Interviewer: The target is a DUF6455 domain-containing protein from Stappiaceae.

Target sequence: MNWMDRLNERAELMGRMLDTIGAMKGLPGGVQADVDMETAARRCMSCQETEKCRQWLEHHEDGADAPLKDCANAILFESWLKV

Starting binder: SPRLPREVKRALIRLLYQVIFVAGGPPQIRLVLRLFAAVRNGTVREASLDEIARQASSEHLRRAVEVVRAYGRGDPAEVRRRKRALLDRMAKAQ

Co-folded model of the target and the binder:
């Protein structure tokens, strides 16, 4: 798997995660939204649990109230849900 | 606000997440977040898109502006066509 394949995989997983937990309506608009989003993307690129993430998403196609507990972005994404 | 199907809006928002990964850092990510806001709020203005395109540093982000432009014009076929083309180009990028 080349670098671009890894990048596209992680971007897709992050987008699916945010969609599944309903964060797309509460996307960040604050002064640090750009920095927070970069941090989220960087954490996803470093993640070693992409298969766990993919399987979790498959089991939550109807939605979820919170992200996968082991997600490196769990706390950040939860903060976006409390708008 | 656009009168496009909800599925088109969701697909576009998911595309914008992928663009974040190739945007190149916070100043460019801010441009993507402006695109998110325009799509979410249904207030897509041509002049704002033109400004974003001028500030974009990557071809992927400029192409994303054109997908949002098609969305703002209410053209779902053009949105799908441009989205597919951008995804294909991102998949072939080094």
């Amino acid at each position: 798997m080349n670098w671009m394949d890894r990048l596209n995989e992680r971007a897709e997983l992050m987008g699916r995660m945010l969609d599944t937990i309903g964060a797309m309506k509460g996307l960040p608009g604050g002064v640090q939204a750009d920095v927070d989003m970069e941090t989220a993307a960087r954490r996803c690129m470093s993640c070693q649990e992409t298969e766990k993430c993919r399987q979790w998403l498959e089991h939550h196609e109807d939605g979820a109230d919170a992200p996968l507990k082991d997600c490196a972005n769990a706390i950040l994404f939860e903060s976006w849900l409390k708008v | 606000s656009p009168r496009l199907p909800r599925e088109v809006k969701r697909a576009l928002i998911r595309l914008l997440y992928q663009v974040i990964f190739v945007a190149g850092g916070p100043p460019q990510i801010r441009l993507v977040l402006r695109l998110f806001a325009a799509v979410r709020n249904g207030t897509v203005r041509e002049a704002s898109l033109d400004e974003i395109a001028r500030q974009a540093s990557s071809e992927h982000l400029r192409r994303a502006v054109e997908v949002v432009r098609a969305y703002g014009r209410g053209d779902p076929a053009e949105v799908r066509r441009r989205k597919r083309a951008l995804l294909d180009r991102m998949a072939k990028a080094q």

Designer: All structures and binding outcomes here are predictions, not measurements.

Interviewer: Binder Ile29, in helix 2, rests against target Asp34, Met37 and Glu38. Would I29L disrupt binding?

Designer: Yes, predicted binding is severely disrupted, and no reliable arrangement of the complex emerges. Leucine is similarly hydrophobic, so isoleucine's branching probably matters to the fit.

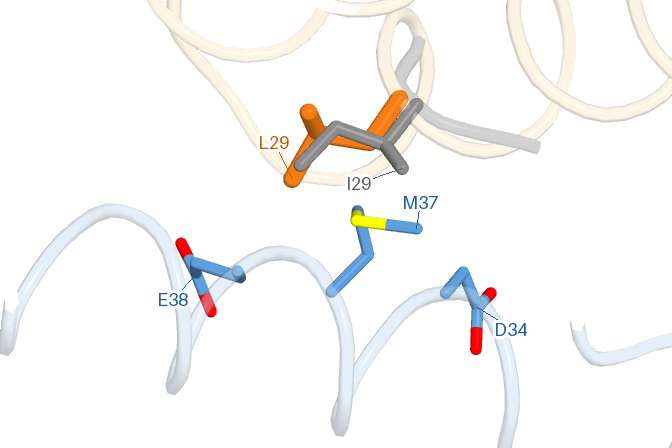
I29L overlaid on the starting pose, with the old side chain gray, the new one orange and target Asp34, Met37 and Glu38 blue. Here and below, any dashes link polar atoms that lie close in one sampled model; only those that persist from model to model count as bonds in the text.

Interviewer: Binder Phe36 contacts target Leu27, while binder Pro76 and Lys92 make no steady contact. Is F36L/P76A/K92A a gain, a loss or neutral?

Designer: A predicted gain, making this the parent for further mutations. Leu36 only grazes target Leu27, and binder Arg40 now meets target Met24. The alanines might stabilize helix 5, but no single mutation can take the credit.

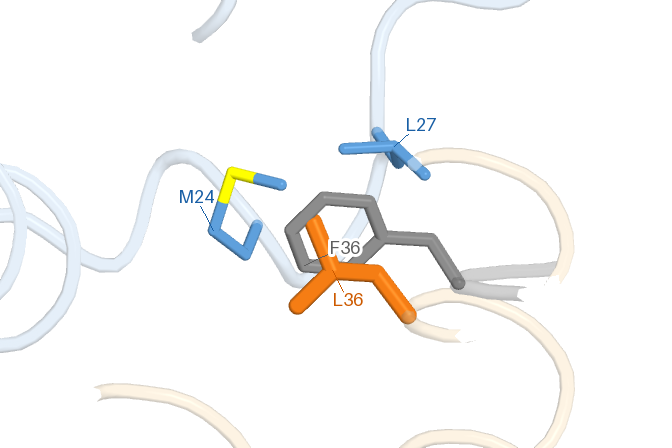
F36L beside target Met24 and Leu27.

Interviewer: Binder Leu33 lies against target Ala33, Asp34 and Met37. Does L33Q retain less affinity than the parent?

Designer: Yes, it is predicted to retain less. Gln33 hydrogen-bonds to target Asp34, but binder Arg30 loses its hydrogen bond to the backbone of target Val31. The new bond apparently cannot replace that and leucine's nonpolar packing.

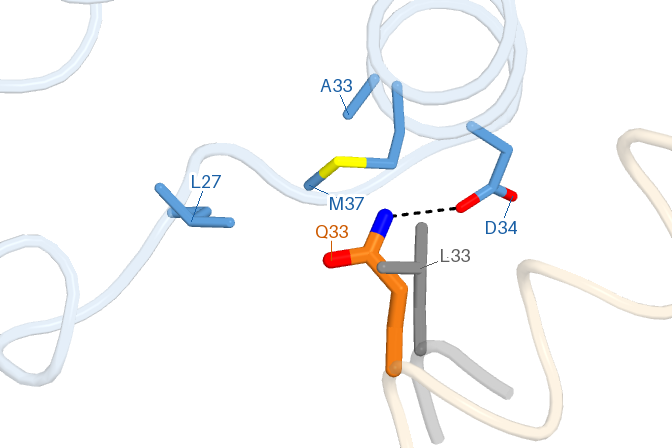
L33Q among target Leu27, Ala33, Asp34 and Met37.

Interviewer: Besides that backbone bond, binder Arg30 forms a salt bridge with target Asp34. Would R30W disrupt binding?

Designer: Yes, modelled binding falls sharply, and the binder's placement becomes uncertain. A bulky, neutral ring cannot supply the salt bridge, which may explain the loss.

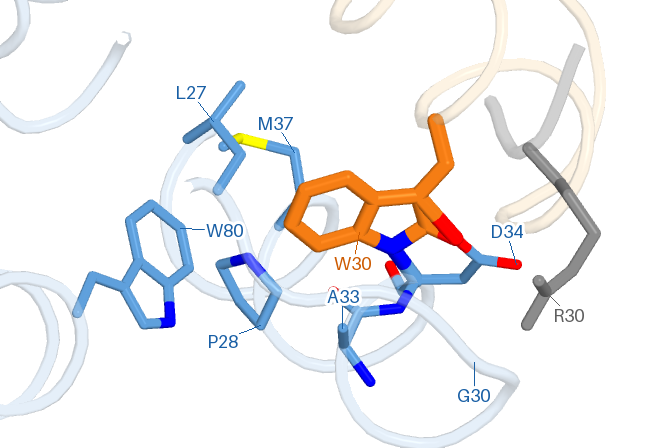
R30W with nearby target residues, including Leu27, Asp34 and Met37.

Interviewer: In helix 1, binder Ile20 touches target Met37, and binder Phe21 nestles among target Leu7, Arg10, Ala11, Met14, Ala41, Cys44 and Met45. How would you label I20V/F21Q/R30K, which also replaces the salt-bridging arginine?

Designer: A large predicted loss, with no dependable docking. Polar glutamine seems ill suited to that mostly hydrophobic pocket, though any of the mutations could contribute.

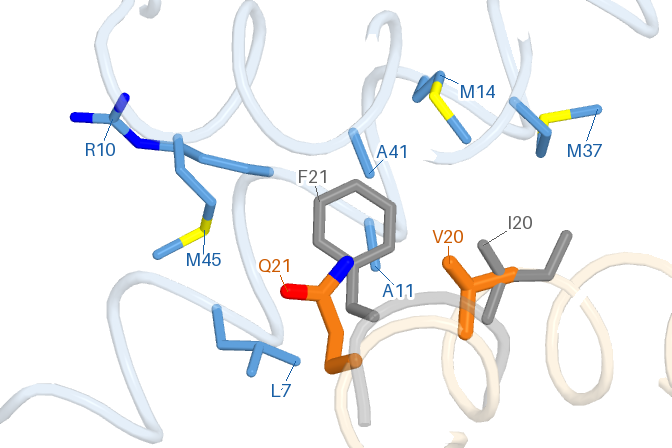
F21Q and I20V overlaid on the parent's pose, near target Leu7, Met14, Met37 and Met45.

Interviewer: Binder Leu36 just brushes target Leu27. Does L36K hold less affinity than the parent?

Designer: Yes, far less is predicted, and the complex is poorly defined. Losing so light a contact hardly explains that; perhaps a charge is unwelcome beside this nonpolar patch.

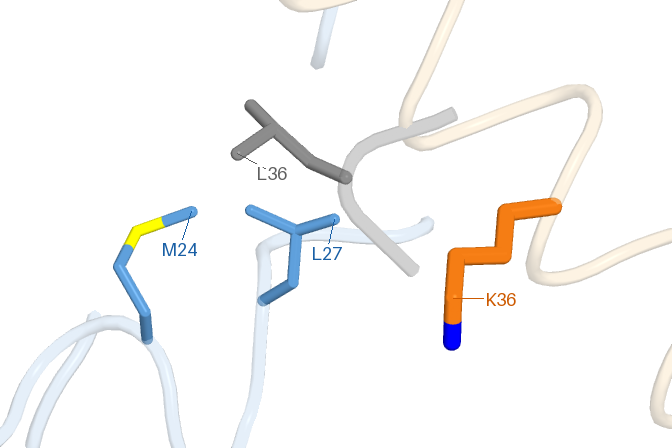
L36K overlaid on the parent's pose, beside target Met24 and Leu27.

Interviewer: Would I20G, removing the binder side chain that meets target Met37, disrupt binding?

Designer: Yes, computed binding drops steeply, leaving no trustworthy pose. Glycine probably both uncovers the methionine and loosens helix 1.

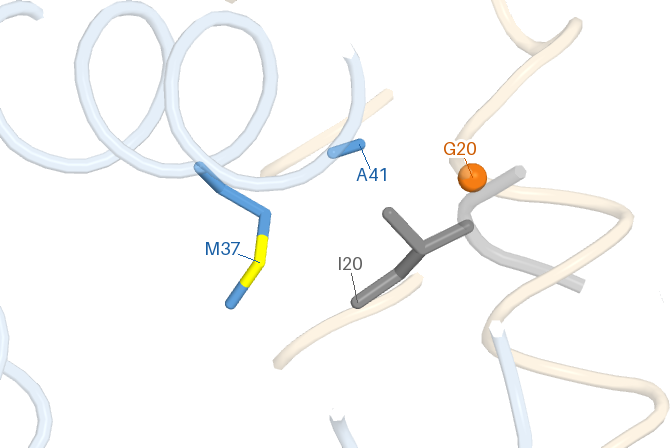
I20G near target Met37 and Ala41.

Interviewer: Binder Tyr17 contacts target Gly15, Leu18 and Met24, and binder Met90 skims target Met4 and Asn8. Is Y17Q/I20E/M90F, which also alters the contact with target Met37, a gain, a loss or neutral?

Designer: A heavy predicted loss, without a settled binding mode. Putting polar and charged groups against hydrophobic target residues is a plausible cause, but the effects cannot be separated.

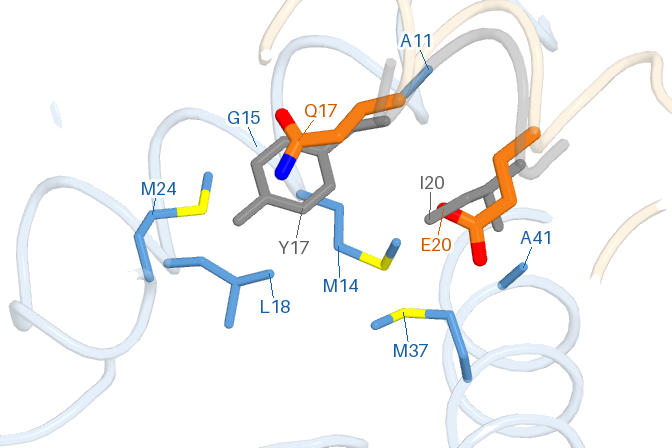
Y17Q and I20E near target Gly15, Leu18, Met24 and Met37.

Interviewer: F21N changes only the binder's pocket-filling phenylalanine. Does it retain less affinity?

Designer: Yes, much less is expected, and the binder cannot be placed reliably. Small, polar asparagine likely leaves the pocket around target Met14 and Met45 underfilled.

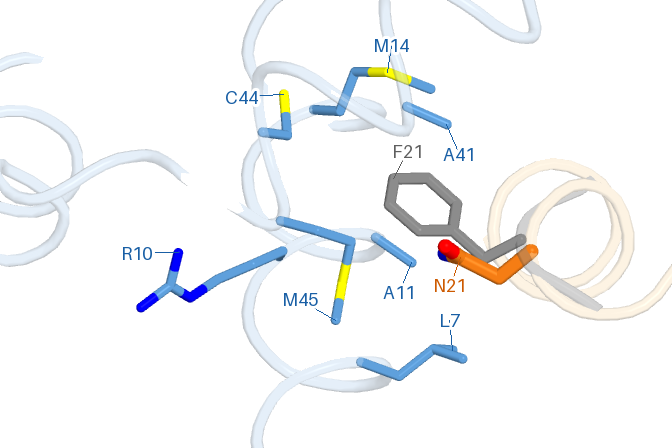
F21N overlaid on the parent's pose, among target Leu7, Met14, Ala41 and Met45.

Interviewer: Binder Arg10 forms a salt bridge with target Asp19. Would R10K/F21G/M90E, also replacing the pocket ring and the lightly touching methionine, disrupt binding?

Designer: Yes, predicted binding weakens, and the pose shifts. Lys10 keeps the bridge, Gly21 only skims target Trp3, Leu7 and Met45, and Glu90 has no steady partner. Binder Arg6 now pairs with target Asp19, and binder Lys9 bonds to the backbone of target Met24. These additions may explain why the loss is milder than with F21N.

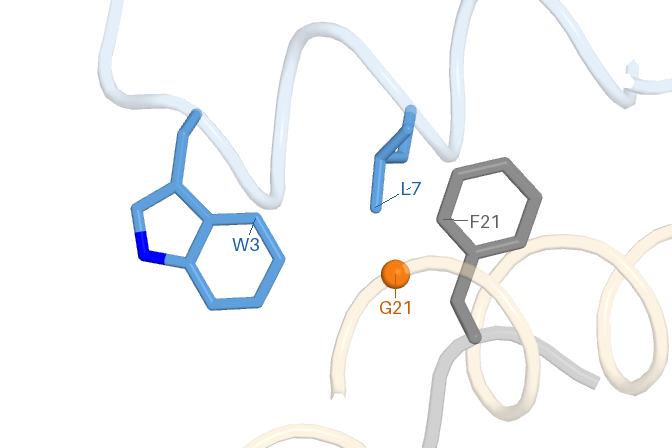
F21G near target Trp3 and Leu7, with the parent overlaid on the new pose.

Interviewer: Back to binder Ile29, against target Asp34, Met37 and Glu38. Label I29P as gain, loss or neutral.

Designer: A large loss in predicted binding, with no convincing complex. Proline lacks isoleucine's shape and a backbone hydrogen-bond donor, so it may spoil both the packing and helix 2.

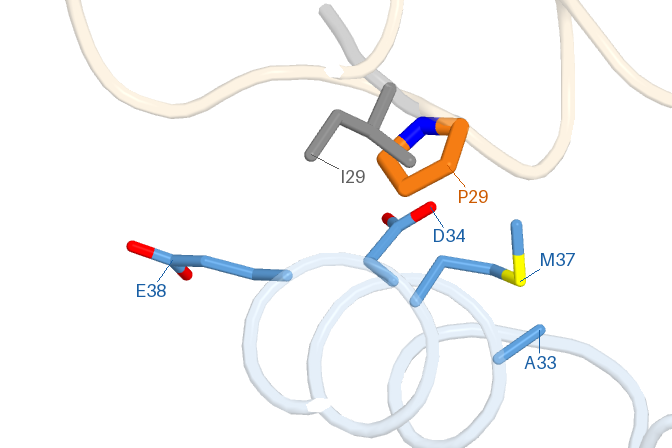
I29P beside target Ala33, Asp34, Met37 and Glu38.

Interviewer: Binder Met90 lightly contacts target Met4 and Asn8. Does M90L retain less affinity?

Designer: No, predicted affinity is about the same, so the parent stays. Leu90 still grazes target Met4, suggesting that either hydrophobic side chain serves at this edge.

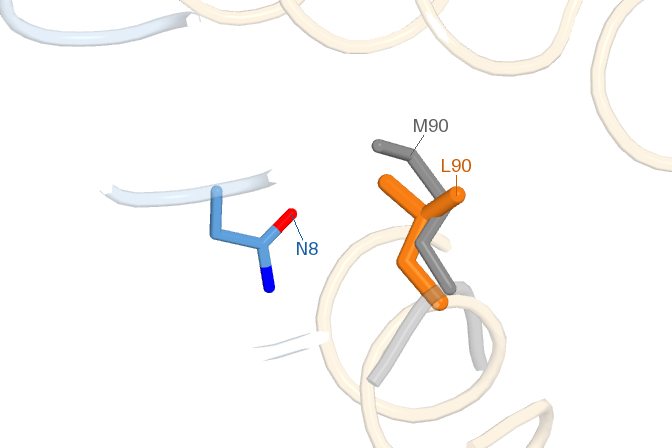
M90L near target Asn8.

Interviewer: F21L/L36M/M90R changes the binder's pocket residue and its light contacts with target Leu27, Met4 and Asn8. Would it disrupt binding?

Designer: Yes, drastically in the prediction, which offers no credible pose. Leucine may fill the pocket poorly, although this variant alone cannot assign blame.

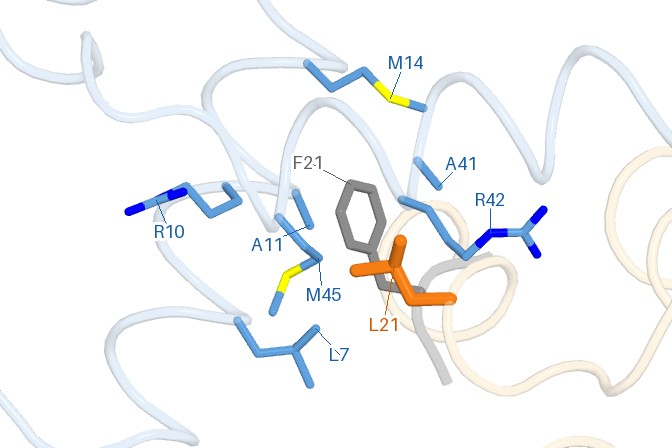
F21L among target Leu7, Met14, Ala41 and Met45.

Interviewer: Is L36Y, at the binder position that brushes target Leu27, a gain, a loss or neutral?

Designer: A predicted gain, and it becomes the parent. Tyr36 leans on target Leu27 and hydrogen-bonds to the backbone of target Met24, so a ring with a polar tip seems to suit this patch. The pose also shifts: binder Arg6 pairs with target Asp19, while binder Tyr17 leaves target Gly15 and Leu18.

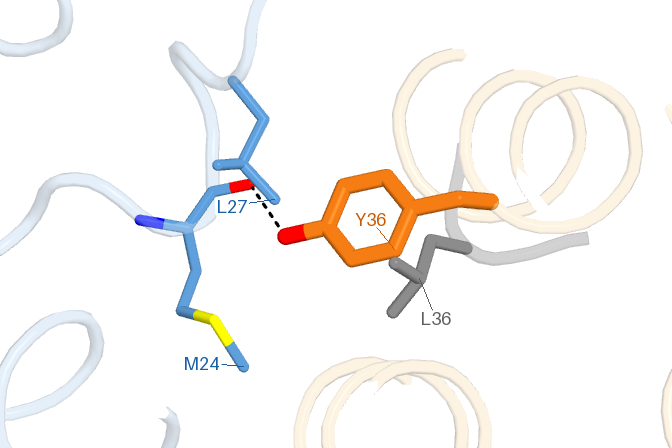
L36Y beside target Met24 and Leu27.

Interviewer: In this parent, binder Arg14 rests on target Asn8. Does R14N retain less affinity?

Designer: No, it is predicted to hold more, and is carried forward. Asn14 lightly touches target Ala11 and Glu12. The pose moves again: binder Tyr17 regains target Gly15 and Leu18, and binder Gln18 reaches target Leu7, though binder Arg6 loses its salt bridge. The shorter side chain may let helix 1 seat better.

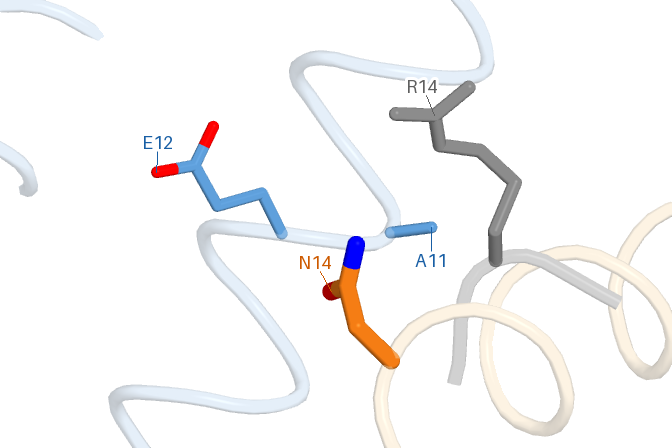
R14N near target Ala11 and Glu12, with the earlier binder overlaid on the new pose.

Interviewer: Binder Phe21 still occupies the same pocket. Would F21L alone disrupt binding?

Designer: Yes, predicted binding is far weaker, and the docking is uncertain. Hydrophobicity alone appears insufficient; the pocket probably prefers the larger, flat ring.

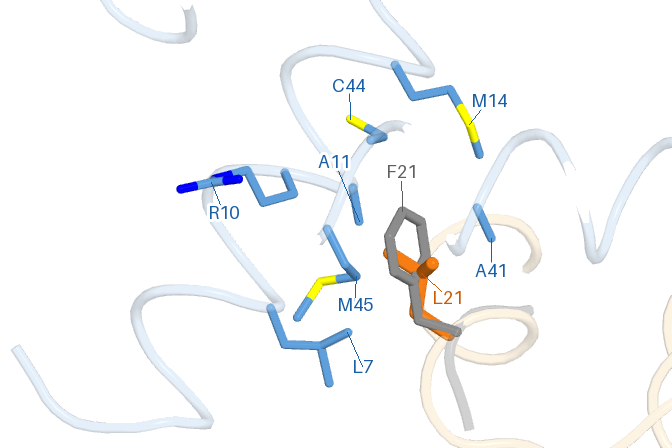
F21L among target Leu7, Met14, Cys44 and Met45.

Interviewer: Which design comes out best overall?

Designer: The one carrying R14N/F36Y/P76A/K92A relative to the start. It is predicted to bind far better, with a confidently modelled interface. Here binder Tyr36 lies against target Met24, and binder Arg40 supplies the hydrogen bond to that residue's backbone.

Final binder: SPRLPREVKRALINLLYQVIFVAGGPPQIRLVLRLYAAVRNGTVREASLDEIARQASSEHLRRAVEVVRAYGRGDAAEVRRRKRALLDRMAAAQ

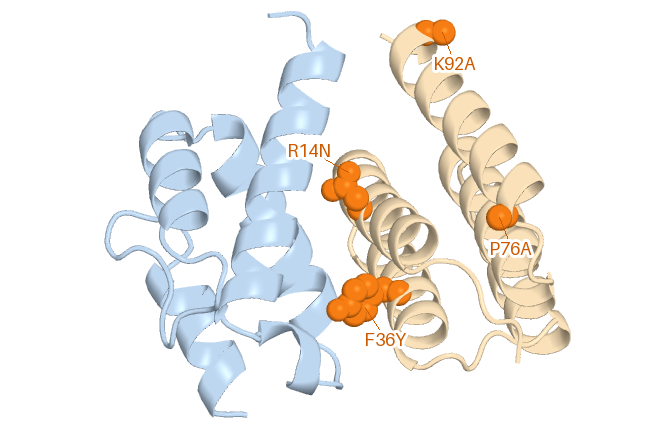
The whole final complex, with the target pale blue, the binder pale orange and side chains that differ from the start as orange spheres.

Interviewer: What does this target want from a binder?

Designer: The predictions favor a closely fitted hydrophobic face on binder helices 1 and 2. That means aromatic Phe21 in the pocket around target Met14 and Met45, branched Ile20 and Ile29 against target Met37, and nonpolar Leu33 near target Leu27. Binder Tyr17 covers target Gly15 and Leu18, though it is never mutated alone.

Around that face, they favor the binder's positive Arg30 opposite target Asp34, tyrosine at binder position 36, and asparagine over arginine at 14. Binder position 90 accepts methionine or leucine.

They argue against shrinking the binder's Phe21, making its hydrophobic contacts polar, putting lysine at 36 or tryptophan at 30, and placing glycine or proline at the helical contact positions. Even a conservative swap to leucine at 21 or 29 carries a large predicted cost.